A histidine on a helix near the C-terminus marks this site on an alpha/beta hydrolase family protein from Sphingomonas haloaromaticamans. The binder is a nanobody, numbered sequentially rather than by an antibody scheme. Every complex described here is a model, and every binding outcome is a prediction drawn from it.

Target sequence: MALAGYCLGGTMALAAAARHPVRSLALIAAPWHFSAFPRAARDDLAGLWNQAEPTAETLGVLPMEALQASFWRLDPARTIRKFEDFGRLPEGDPRIEAFIALEDWANDGPPLTLAAGRQLLVDLFGGDITGKGGWLVAGAPVDPAAIACPVLDVASLTDRIVPAASAAGIGDAMRLDLGHVGMIVGSRGRQALWEPLAHWLSQPRKR

Starting nanobody: QVQLVESGGGLVQPGRSLRLSCAASGYTSGFFYMAWYRQAPGKQRELVASILSDGRANYADSVKGRFTISRDNGKNTVYLQMNSLKPEDTAVYYCNVPSGSYWGQGTQVTVSS

That histidine, the target's His199, is surrounded by the binder's Tyr33, Ser50, Leu52 and Asn58. Nearby, the binder's CDR3 meets target residues Leu176, Asp177, Gln191 and Ala192. Each trial makes one substitution in the parent sequence, the best design up to that point.

## Trial 1: R56D

The binder's Arg56, in CDR2, hydrogen-bonds to the backbone of target Gln203 and Pro204 and lies against the like-charged Arg205. R56D likely makes a poorer binder than the parent sequence. The variant cannot be placed reliably on the target. Aspartate removes the charge repulsion, but it is short and cannot donate side-chain hydrogen bonds, which may matter more.

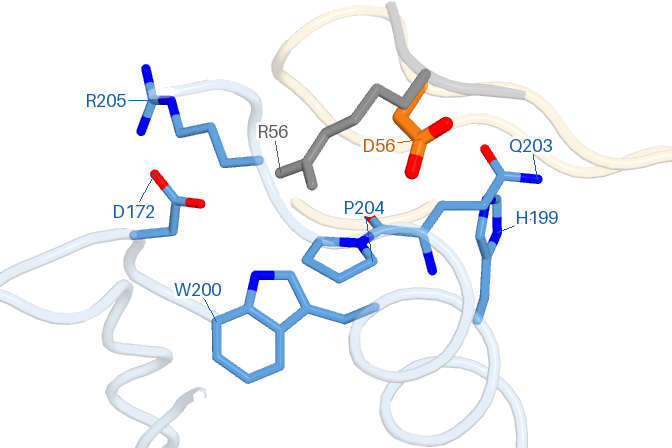
R56D laid onto the parent's pose near target Gln203, Pro204 and Arg205, with the old side chain gray, the new one orange and target residues blue. Throughout, dashed lines are the polar contacts of just the one model drawn; the text follows the consensus of the predictions, so the two can differ.

## Trial 2: N58R

Asn58, also in CDR2, rests against the target's His199. With N58R applied, binding is presumably enhanced, and the substitution is kept. Arginine touches the same histidine, so the contacts do not explain the gain, although its longer side chain may cover the ring better.

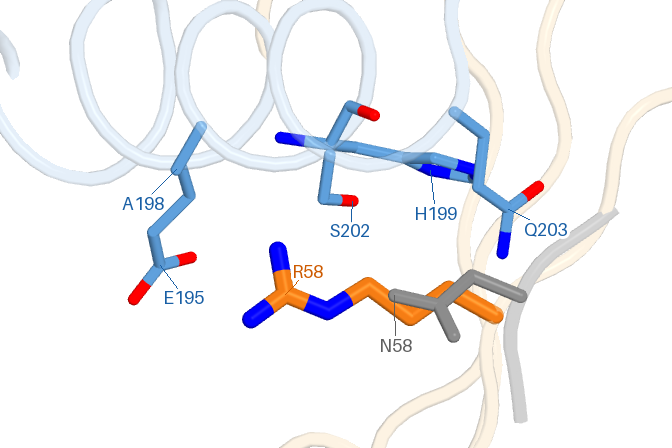
N58R beside target Glu195, Ala198, His199 and Ser202.

## Trial 3: R56F

In the new parent sequence, Arg56 hydrogen-bonds to target His199 and Gln203 and still sits close to Arg205. R56F is predicted to strengthen binding and is carried forward.

Phe56 keeps the backbone hydrogen bond to His199 and spreads over His199, Ser202, Gln203 and Pro204, while the binder's Leu52 now reaches Gln203. The binder gives up a salt bridge from Asp54 to Arg205 and a hydrogen bond from Ala57 to Gln203. Since aspartate also removed the positive charge and fared poorly, the benefit probably involves the broad ring covering the end of the helix.

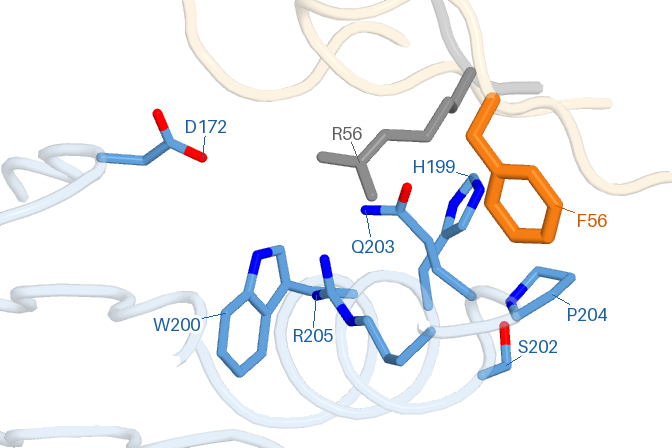
R56F among target His199, Ser202, Gln203, Pro204 and Arg205.

## Trial 4: Y33V

Tyr33 in CDR1 lies across the target's Pro196 and His199. Y33V likely gives a much poorer binder, for which no dependable binding position emerges. These target residues sit about a helical turn apart, and valine is probably too small to span them as an aromatic ring can.

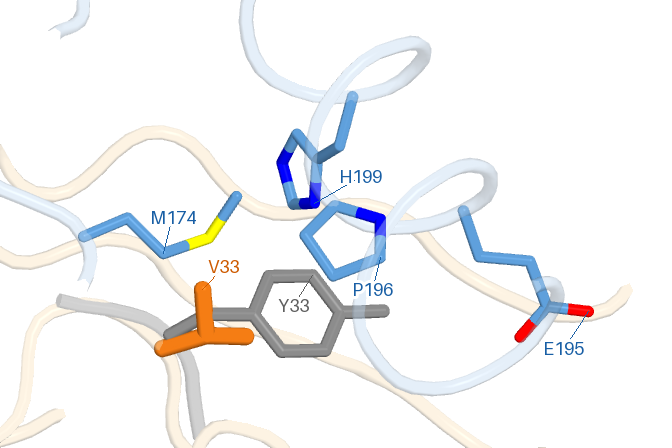
Y33V laid onto the parent's pose near target Pro196 and His199.

## Trial 5: R58L

The binder's Arg58 leans on target His199. With R58L applied, binding is presumably much reduced, and the model finds no convincing arrangement of the complex. Both asparagine and arginine are accommodated here, which suggests that the position needs a polar end group, with arginine's reach an added advantage.

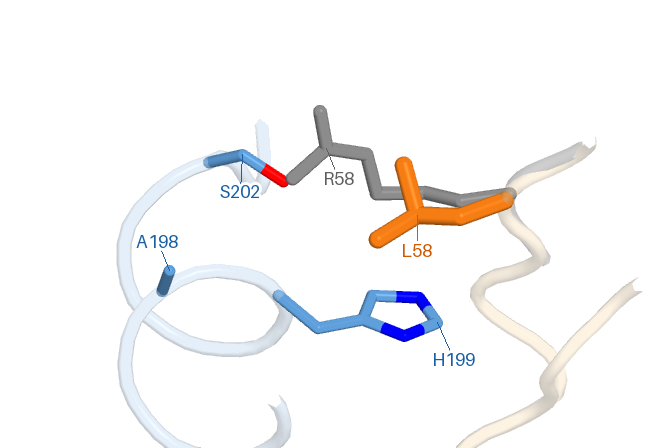
R58L laid onto the parent's pose near target Ala198, His199 and Ser202.

## Trial 6: L52V

Leu52 in CDR2 nestles against target His199, Trp200 and Gln203. L52V is predicted to weaken binding greatly, and the variant's placement is uncertain. Valine is also hydrophobic, but it is a carbon shorter and branches next to the backbone, so it probably cannot fill the same space.

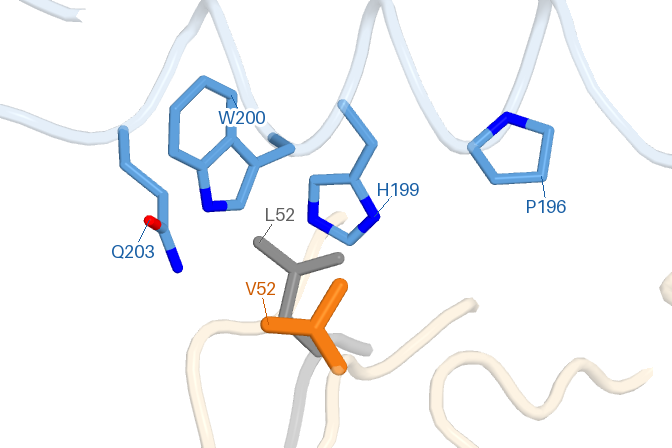
L52V near target His199, Trp200 and Gln203.

## Trial 7: S99N

Ser99 in CDR3 touches the target's Leu176 and forms a main-chain hydrogen bond with Asp177. S99N is likely on par with the parent sequence and is not adopted.

Asn99 keeps the hydrogen bond but leaves Leu176. Elsewhere, the binder's Arg58, Pro98 and Trp103 gain contact with Ser202, Pro196 and Gln191, respectively. A position that works mainly through its backbone may accept either small polar side chain.

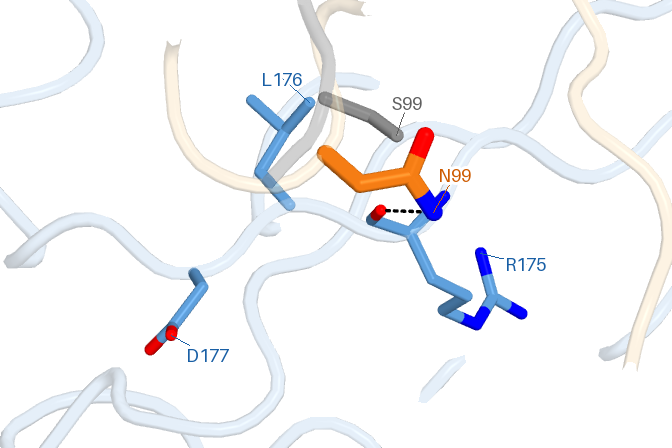
S99N beside target Arg175, Leu176 and Asp177.

## Trial 8: S101D

The binder's Ser101, further along CDR3, only grazes target Arg188. With S101D applied, binding is presumably reduced. Yet Asp101 lies against Arg188 and forms a salt bridge with it, so the contacts alone do not account for the loss. The cost of stripping water from the charges, or repulsion from the target's Asp177, may outweigh the ion pair.

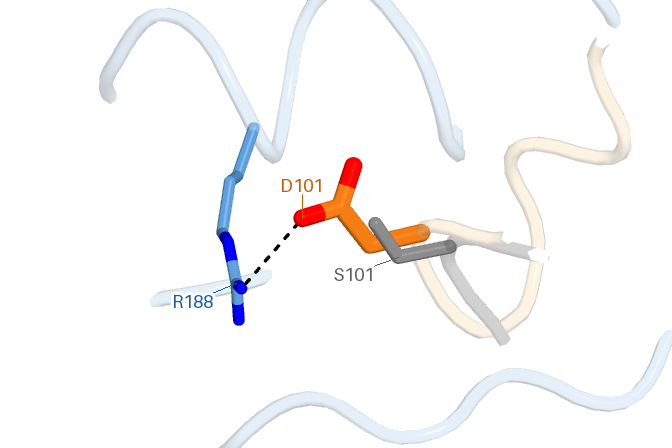
S101D facing target Arg188.

## Trial 9: G100V

Gly100 in CDR3 makes only glancing contact with target Asp177 and Arg188. G100V is predicted to strengthen binding greatly and joins the parent sequence.

The backbone of Val100 hydrogen-bonds to Arg188, and the loop changes its pairing with the target. Pro98 takes over from Ser99 as the main-chain partner of Asp177 and settles against Met174, while Ser99 now pairs with the backbone of Arg175. Glycine is very flexible, whereas beta-branched valine favors an extended chain. The gain therefore probably comes from shaping CDR3 to run along the target's strand.

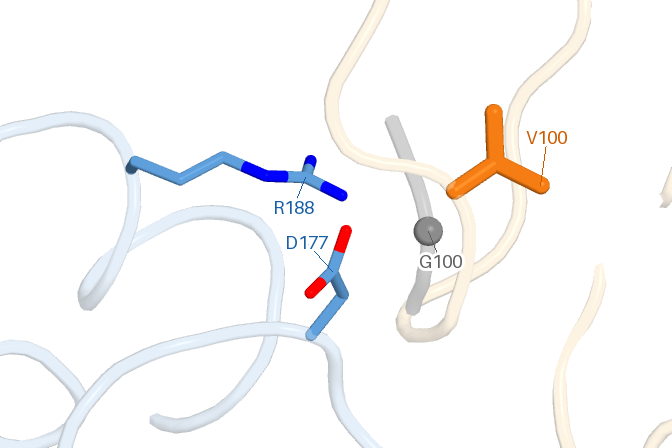
G100V near target Asp177 and Arg188.

## Trial 10: F32K

Phe32 in CDR1 sits among the target's Leu152, Asp172, Met174 and Trp200. F32K likely makes a much poorer binder than the parent sequence.

Lys32 finds no lasting partner on the target, not even Asp172. The binder's Leu52 loses Trp200, and Pro98 loses its hydrogen bond to Asp177, though it gains contact with Pro196. This largely nonpolar patch seems to need a hydrophobic anchor, whose removal loosens the other loops too.

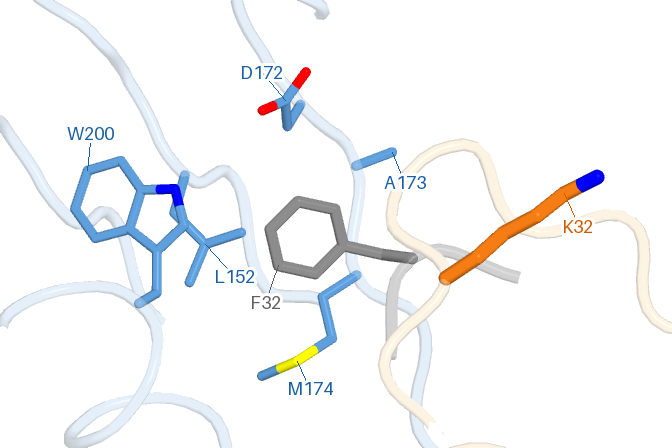
F32K beside target Leu152, Asp172, Met174 and Trp200.

## Trial 11: F56W

The binder's Phe56 covers target His199, Ser202, Gln203 and Pro204. With F56W applied, binding is presumably maintained, and the parent sequence keeps phenylalanine.

Trp56 retains the backbone hydrogen bond to His199 and adds a hydrogen bond to Ser202, but no longer packs against the histidine. The backbone of the binder's Val97 also bonds to Arg188. The gains and the loss appear to balance, leaving either aromatic residue suitable.

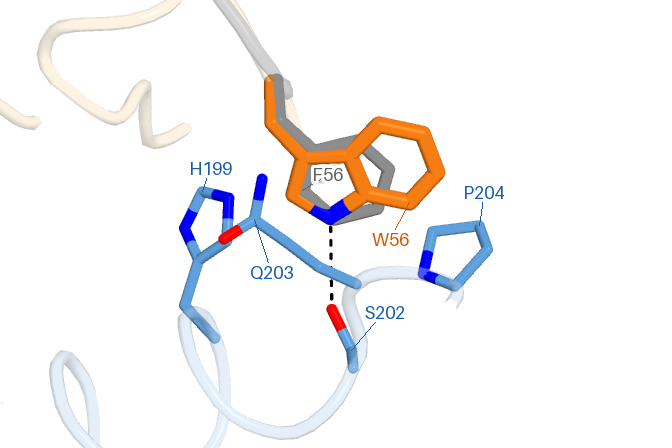
F56W against target His199, Ser202, Gln203 and Pro204.

## Trial 12: V100Y

Val100 in CDR3 hydrogen-bonds through its backbone to the target's Arg188. V100Y is predicted to weaken binding.

Tyr100 rests on Asp177 instead. The main-chain bonds from Pro98 to Asp177 and from Ser99 to Arg175 disappear, as does the contact between Pro98 and Met174. Tyrosine thus undoes the arrangement that came with valine, suggesting that a compact, branched shape matters here more than added bulk.

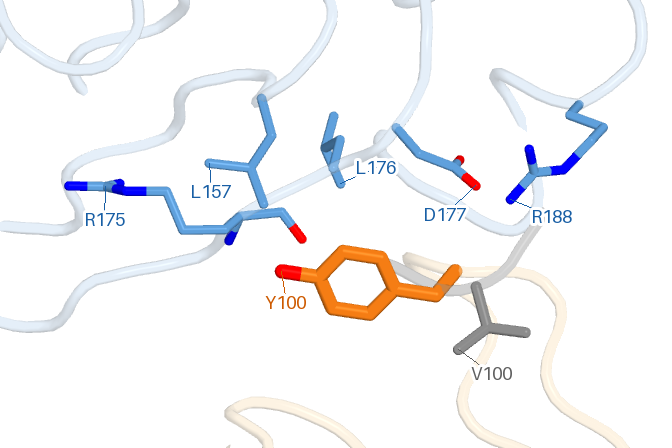
V100Y near target Arg175, Leu176, Asp177 and Arg188.

## Trial 13: P98Y

Pro98 in CDR3 fits against target Met174 and Ala192 and pairs with the backbone of Asp177. P98Y likely yields a much poorer binder.

Tyr98 trades these contacts for one with Arg175. The binder's Ser99 loses its main-chain bond to that arginine, and Ser101 parts from Asp177. The large ring probably cannot fit where proline does and displaces the loop.

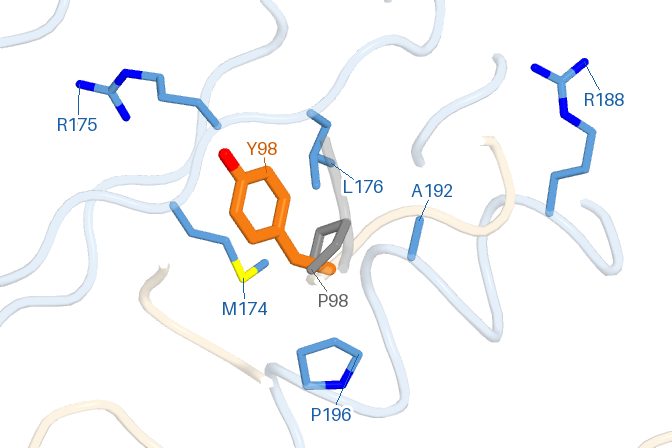
P98Y among target Met174, Arg175, Ala192 and Pro196.

## Trial 14: P98S

A small polar residue next replaces Pro98 at its seat on target Met174 and Ala192. With P98S applied, binding is presumably much reduced, and no well-defined complex is obtained. Serine should fit easily, so excess size cannot be the only problem at this position. Proline's nonpolar ring and its restraint on the backbone may both be needed.

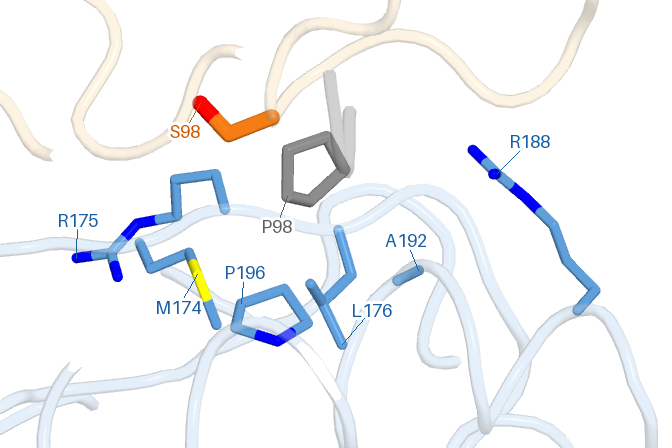
P98S laid onto the parent's pose near target Met174 and Ala192.

## Trial 15: P98E

Glutamate brings a negative charge to the place where Pro98 meets target Met174, Ala192 and Asp177. P98E is predicted to weaken binding greatly. The nanobody adopts a different pose, with Glu98 against the target's Ala173. Like tyrosine and serine, glutamate lacks proline's rigidity, and its charge probably suits this nonpolar seat poorly.

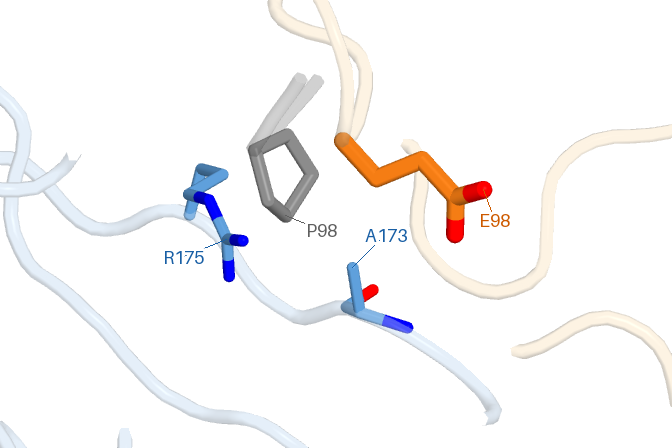
P98E near target Ala173 and Arg175, with the parent binder laid onto the new pose.

## Trial 16: L52V with Val100 present

Leu52 still contacts target His199, Trp200 and Gln203, but the parent sequence now includes G100V. L52V is again likely a much poorer binder, with no trustworthy placement on the target. The improved CDR3 apparently cannot compensate for a shorter side chain here.

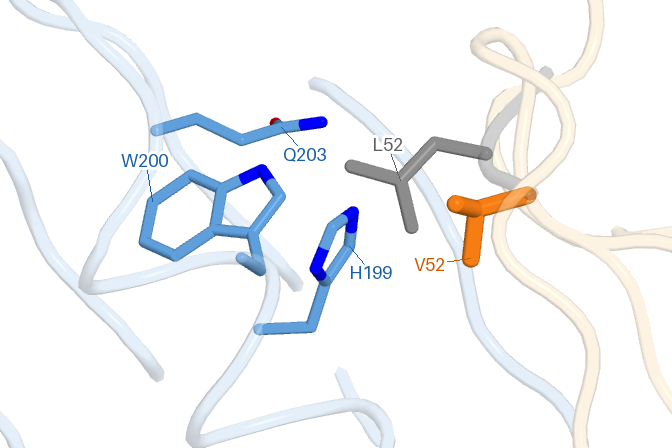
L52V beside target His199, Trp200 and Gln203.

## Trial 17: I51L

Ile51 in CDR2 just brushes the target's His199. With I51L applied, binding is presumably reduced.

Leu51 makes equally little contact. In CDR3, Ser101 gains a backbone hydrogen bond to Arg188, while Pro98 loses its bond to Asp177. The local contacts do not explain the result. Position 51 usually faces into the nanobody fold, so the effect may be indirect.

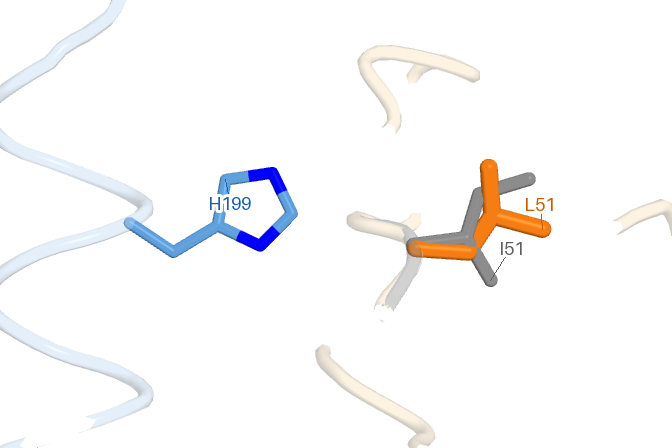
I51L near target His199.

## What the target asks of a binder

The best design carries R56F+N58R+G100V. It is predicted to bind far better than the starting nanobody, and its interface is modeled with confidence.

Final sequence: QVQLVESGGGLVQPGRSLRLSCAASGYTSGFFYMAWYRQAPGKQRELVASILSDGFARYADSVKGRFTISRDNGKNTVYLQMNSLKPEDTAVYYCNVPSVSYWGQGTQVTVSS

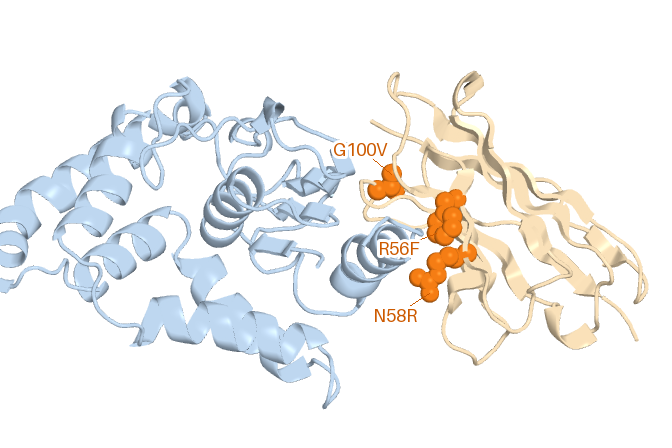
The final complex, with the target pale blue, the binder pale orange and the side chains changed by R56F+N58R+G100V as orange spheres.

The predictions favor a binder that closely encloses the target's His199. This calls for an aromatic residue at binder position 33, the full length of leucine at 52, phenylalanine or tryptophan at 56, and arginine at 58. Ser50 adds a hydrogen bond to the histidine, though its importance is untested. Beside this cluster, Phe32 provides a hydrophobic anchor among the target's Leu152, Met174 and Trp200.

In CDR3, the predictions favor a loop shaped to pair with the backbone of target Arg175 and Asp177. That means proline at 98, a small polar residue such as serine or asparagine at 99, and valine at 100.

The models argue against shortening the side chains at 33 and 52, placing leucine at 51 or 58, replacing Pro98, or putting a bulky ring at 100. They also disfavor lysine at 32 and aspartate at 56 or 101, even though each has an opposite charge nearby on the target. At this site, close packing and loop shape appear to count for more than added ion pairs.